The starting design was a helical minibinder of 65 residues, modelled with its first helix lying across a strand surface and an adjoining helix of the target, the ribonuclease P protein component from Eubacteriales.

Target sequence: MKFTTSLKKNHEFKRVYTRGKSVASSHVVLYCLKNGYNANRLGITVGSKVGNAVIRNRVRRRLKEIYRISEDMFSKGWDLVLVSRVRAGEADFKEIRSDFLQVAAKLGLVKQPGLKKEC

Starting binder: SRAERVSIRLESALAIADQQGGEFREFIRRLYERTIRALREIGGPAAERAIRETTEEYQEWLRAQ

Modelled complex:
Amino acid sequence: MKFTTSLKKNHEFKRVYTRGKSVASSHVVLYCLKNGYNANRLGITVGSKVGNAVIRNRVRRRLKEIYRISEDMFSKGWDLVLVSRVRAGEADFKEIRSDFLQVAAKLGLVKQPGLKKEC
Amino acid sequence: SRAERVSIRLESALAIADQQGGEFREFIRRLYERTIRALREIGGPAAERAIRETTEEYQEWLRAQ
Repeated sequence: MKFTTSLKKNHEFKRVYTRGKSVASSHVVLYCLKNGYNANRLGITVGSKVGNAVIRNRVRRRLKEIYRISEDMFSKGWDLVLVSRVRAGEADFKEIRSDFLQVAAKLGLVKQPGLKKEC
Repeated sequence: SRAERVSIRLESALAIADQQGGEFREFIRRLYERTIRALREIGGPAAERAIRETTEEYQEWLRAQ
């Protein structure tokens, strides 16, 4: 991660959830709240309904990776909470990535919203 | 739909509470009650199904507390 650290405290997650804006997709929901810093903070949440611990850990790693490869496209100054939906437990990596980029663009978090970059 | 959006918002809060641990009990209780109220205001078959499902989940959640 270049300019993003982890969102760790319970009250930080709650604040982004309650005060932030959000867009939902089939596989993820993304919450965002302006933080006033020249950096991002990211919290990733995978609830128990997604699957067992093995499945949840895999989904968490995939969501973290999807953000990491996309970080350069993001505007700075945002607290982000990325929530896995149940369907993400059995989805392909590229389906989840596509949803993530779409919801990020809809929230205005991407500096260049045309998400077709070279692979 | 509006009913689906309300349900997804509750789903997110439950996921956050599971992940974070700690005492979100009152926050979650209030959110269950607000979600059911919102679904009743929306109305229609999708909302009615969501009310039944959400009420069952709420009762299970209360028993686990």

All structures and binding outcomes here were computed, and none was measured.

From that first helix, I8, S12 and I16 faced target residues including A24, Y31, V83 and F13. The target's Y17 was surrounded by binder side chains, among them R9, A13 and, from the second helix, F27 and L31. Each variant was compared with the template, meaning the best design up to that point.

The first swap was E11->D, shortening a glutamate that formed a salt bridge with target R85. It left an equally good binder by prediction, and the template stayed. D11 paired with target K49 instead, so one ionic partner apparently substituted for another.

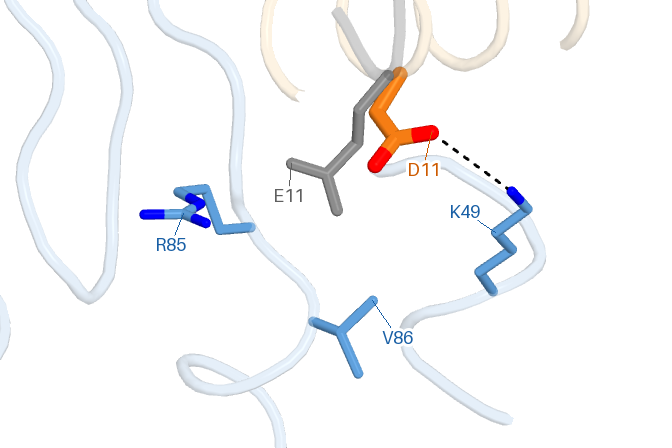
E11->D near target K49, R85 and V86, with the old side chain gray, the new one orange and target residues blue. Only one of the repeated predictions is pictured each time, with dashes for its possible hydrogen bonds; some don't hold up in repeat predictions, and the text doesn't count them.

Next came S12->G with I16->L. S12 had hydrogen-bonded to target Y31 and touched Y17 and V83, while I16 lay against target F13, Y17 and T45. The variant was predicted to perform far worse than the template, and no reliable pose emerged. Glycine removes the hydroxyl and favors helices poorly, and leucine branches differently from isoleucine, so either could have disturbed this central patch.

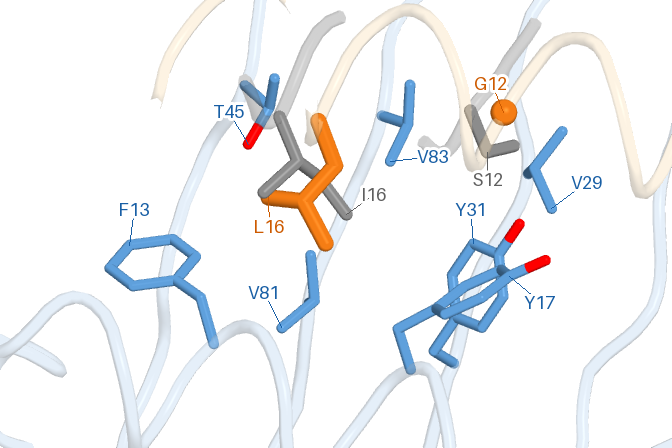
S12->G and I16->L among target F13, Y17, Y31, T45 and V83.

E4->W was paired with Q20->Y. E4 had no consistent partner, and Q20 rested against target N10 and F13. With these swaps, binding was expected to weaken. W4 reached target A24, and Y20 added a hydrogen bond to the target's K8 backbone. However, binder I8 lost A24, and Q19 traded its bond to target R60 for one to T45. The new contacts may simply have displaced useful ones.

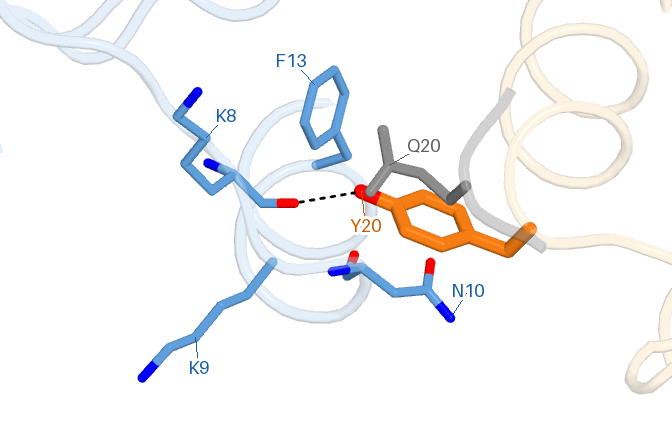
Q20->Y beside target K8, K9, N10 and F13.

S12->W put a large ring in place of the serine bonded to target Y31. Predicted affinity fell steeply, and the binder could not be placed with confidence. The space between target Y17, Y31 and V83 was probably too tight for tryptophan.

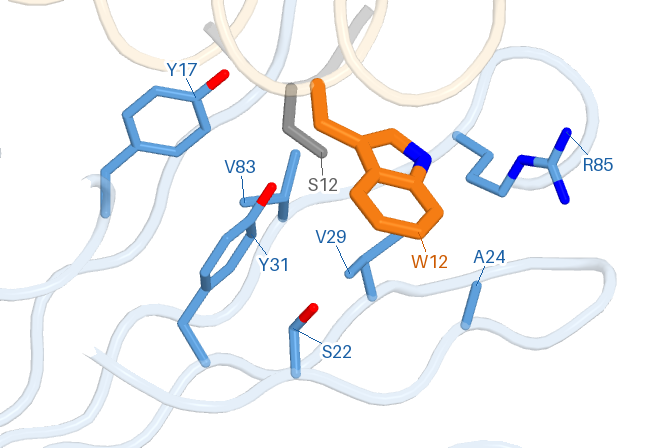
S12->W with target Y17, Y31 and V83 among the surrounding residues.

I8->M replaced the isoleucine lying against target A24 and R85. It left a weaker predicted binder, without a dependable pose. Methionine is also hydrophobic, but its flexible chain may have anchored this end of the helix less well.

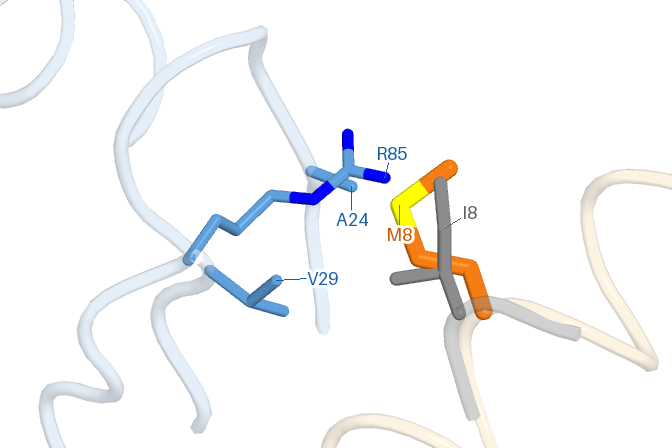
I8->M near target A24, V29 and R85.

F24->M came with L31->K. F24, in the loop after the first helix, touched target N10 and K14, and L31 touched target Y17. The pair performed worse than the template in the prediction. M24 kept only K14, K31 still met Y17, and binder F27 lost target T18. Thinner packing could have been the cost, as could added positive charge facing a basic target.

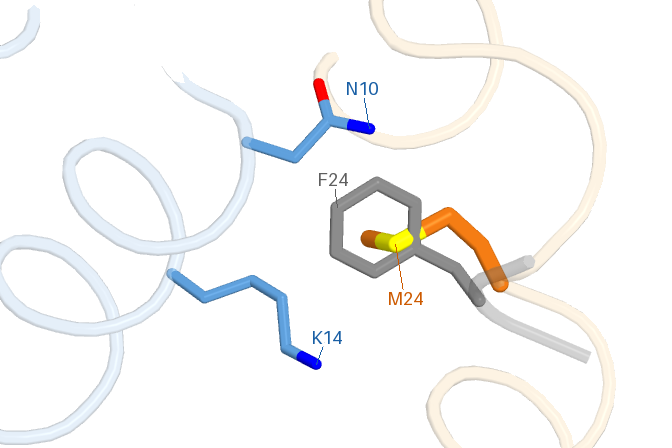
F24->M beside target N10 and K14.

F24->D was then combined with E33->L, again removing the ring from target N10 and K14, along with a glutamate that had no steady partner. Binding was expected to strengthen, and this became the template. Neither new residue made a lasting target contact. Elsewhere, binder E11 bonded to the target's V86 backbone and Q19 to T45, while some packing against target F13 and Y17 disappeared. The contacts did not clearly explain the gain, though aspartate may have suited the loop or the nearby lysines.

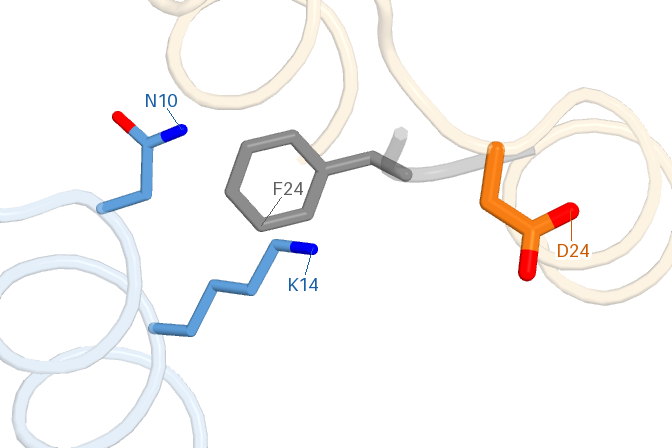
F24->D beside target N10 and K14.

On that template came S12->T and Q20->F. S12 still bonded to target Y31, and Q20 now touched only target N10. Predicted affinity improved, and both swaps were carried forward. T12 kept the Y31 bond, F20 spread across target K8, K9, N10 and F13, and binder I16 regained F13, although several hydrogen bonds involving backbone were lost. Threonine adds a methyl while keeping a hydroxyl, and a phenyl ring can cover lysine's hydrocarbon stem, so either swap could have helped.

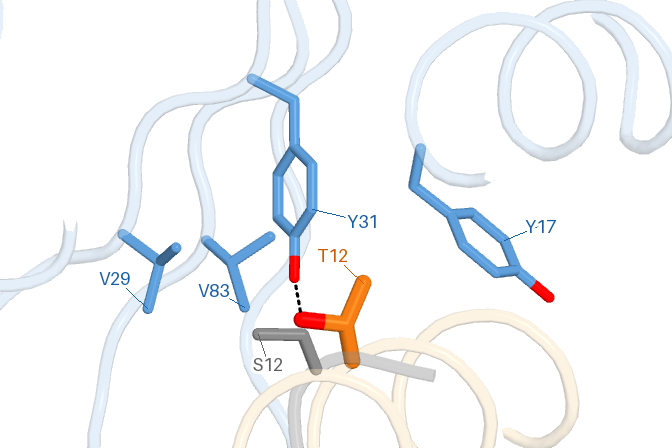
S12->T among target Y17, V29, Y31 and V83.

D18->S was tried with F20->W. D18 only grazed target S48, whereas F20 covered the patch from target K8 to F13. The swaps left a much weaker predicted binder. S18 found no partner, and W20 moved to target N10 and K14, giving up K8, K9 and F13. The larger ring may have fitted poorly, though losing a negative charge could also have mattered.

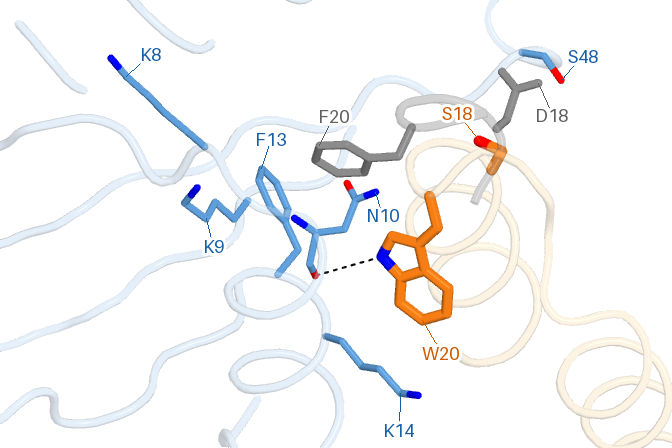
F20->W and D18->S with target K8, K9, N10, F13, K14 and S48.

I8->Y changed a residue that by then touched target V29 and R85. This variant was predicted to perform far better than the template and replaced it. Y8 lay across target S22, A24 and V29 and hydrogen-bonded to S22. Binder R5 also bonded to S22, R9 recovered a backbone bond to target Y17, and T12 regained target V83, while I16 lost target T45. The small side chains on these strands probably left room for a rigid ring, with serine offering a polar partner. Here a single swap accounted for the gain.

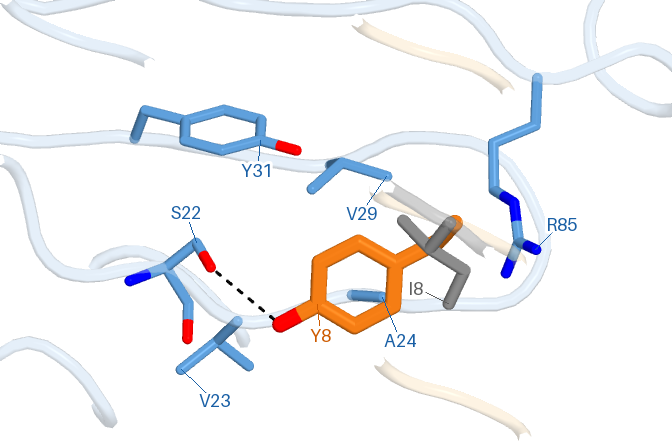
I8->Y over target S22, A24 and V29, with Y31 and R85 nearby.

S7->A and F20->M changed a serine with no regular target contact and the ring covering target K8, K9, N10 and F13. Binding was expected to weaken sharply, and the pose was uncertain. Losing the ring seemed the likelier cause, but this pair could not establish that.

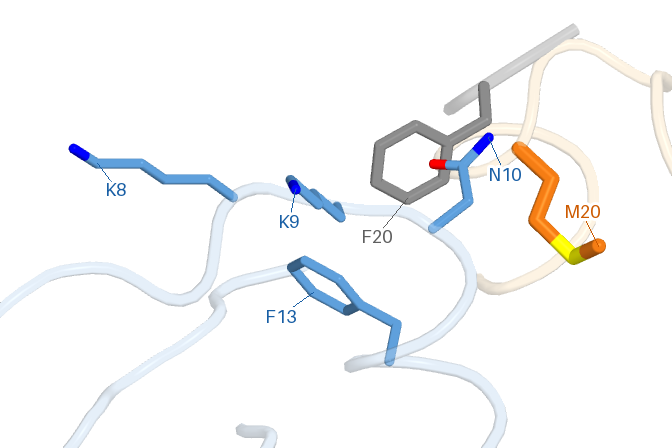
F20->M beside target K8, K9, N10 and F13.

A13->V and A15->M enlarged two alanines. A13 touched target Y17, and A15 sat against target T45 with a backbone hydrogen bond. Predicted affinity dropped a long way. V13 kept Y17, but M15 touched target G47 in place of T45. Binder R9 lost its packing and a backbone bond with Y17, and R5 lost target S22. The extra bulk plausibly kept the helix from seating closely.

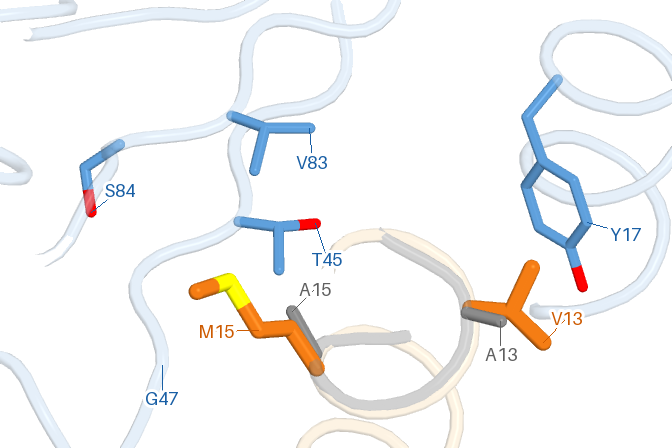
A13->V and A15->M near target Y17, T45, G47 and V83.

F20->M was then made alone, taking the ring off target K8, K9, N10 and F13. It left a far weaker binder in the prediction. Of that patch, M20 held only N10, and binder T12 lost target Y17 while A15 lost its bond to target T45. This swap was therefore enough for a large decline, probably because methionine could not supply the broad, flat surface.

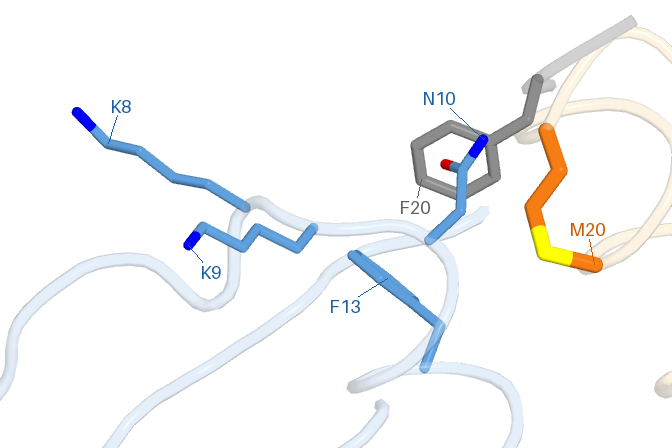
F20->M on its own, with target K8, K9, N10 and F13.

S7->A returned alongside G22->A, a swap in the binder's loop. Neither old residue had a steady target contact. The variant was predicted to perform worse than the template. The alanines found no partners either, but the pose shifted, and binder R5 and Y8 lost their bonds to target S22. The loop may have needed glycine's backbone freedom, though S7->A could have contributed.

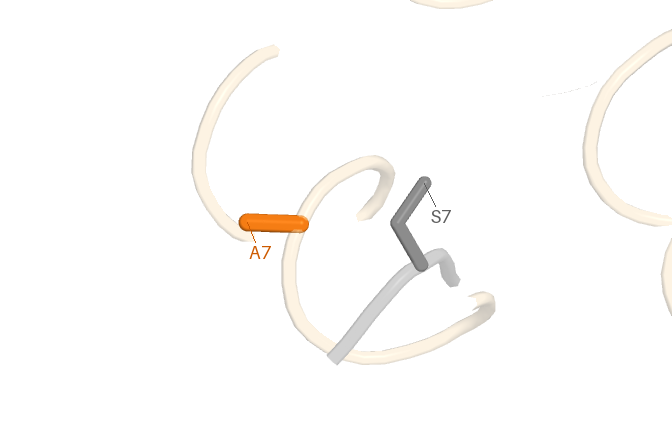
S7->A, with the old binder laid onto the new pose and no target residue close enough to draw.

Y8->I was combined with R9->V. Y8 covered target S22, A24 and V29, and R9 lay along target Y17 and hydrogen-bonded to it. Binding was expected to weaken greatly. The pose moved, I8 touched target A24 and R85, V9 had no stable contact, and binder T12 lost target Y17 and its Y31 bond. Undoing the tyrosine likely explained some of this, leaving the arginine's share unknown.

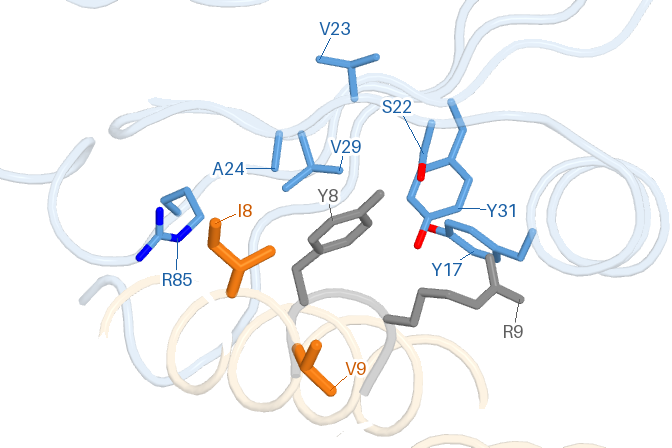
Y8->I and R9->V near target Y17, S22, A24, V29, Y31 and R85.

A15->E and F20->W replaced the alanine against target T45 and the ring over target K8 through F13. Predicted affinity declined. E15 touched target G47 instead of T45, and W20 kept K9, N10 and F13 but lost K8. Binder D24 gained a salt bridge to target K14, yet E57 lost its bridge to target K49, and T12 and I16 lost target Y17. Either larger residue could have nudged the helix out of place.

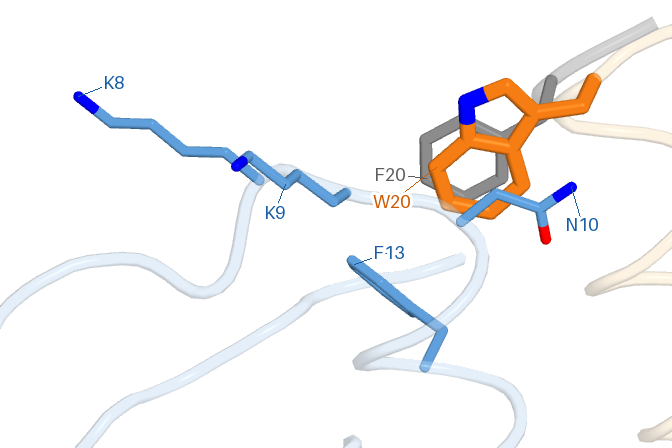
F20->W beside target K8, K9, N10 and F13.

The best design overall carried I8->Y, S12->T, Q20->F, F24->D and E33->L. It was predicted to bind far better than the start, with a confidently modelled interface.

Final binder: SRAERVSYRLETALAIADQFGGEDREFIRRLYLRTIRALREIGGPAAERAIRETTEEYQEWLRAQ

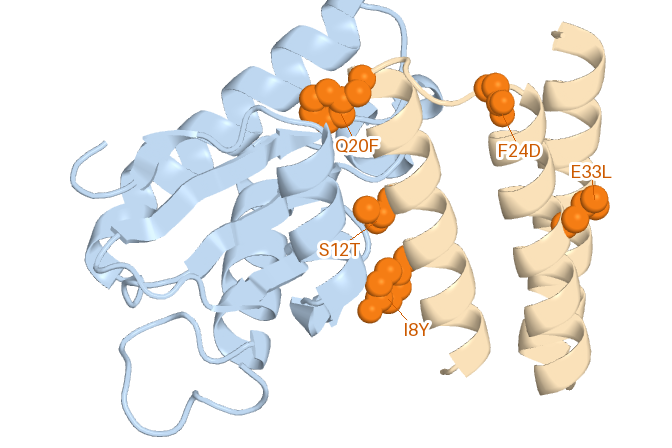
The final complex, with the target pale blue, the binder pale orange and the side chains that differ from the start as orange spheres.

For this target, the predictions favored a closely seated helix with an aromatic anchor toward each end: tyrosine at binder position 8, over target S22, A24 and V29, and phenylalanine at 20, over target K8, K9, N10 and F13. Between them, they favored a small hydroxyl side chain at 12 for target Y31, with R9, A13 and I16 around target Y17, and A15 and Q19 against target T45. Binder E11, E23 and E57 supplied acidic partners for target R85, K14 and K49, respectively, and aspartate also served at 11.

The clearest things to avoid, each tested alone, were methionine at either anchor and tryptophan at 12. The predictions also leaned against glycine at 12, larger residues at 13 and 15, tryptophan or tyrosine at 20, and replacing R9 or G22, but that evidence came only from paired swaps.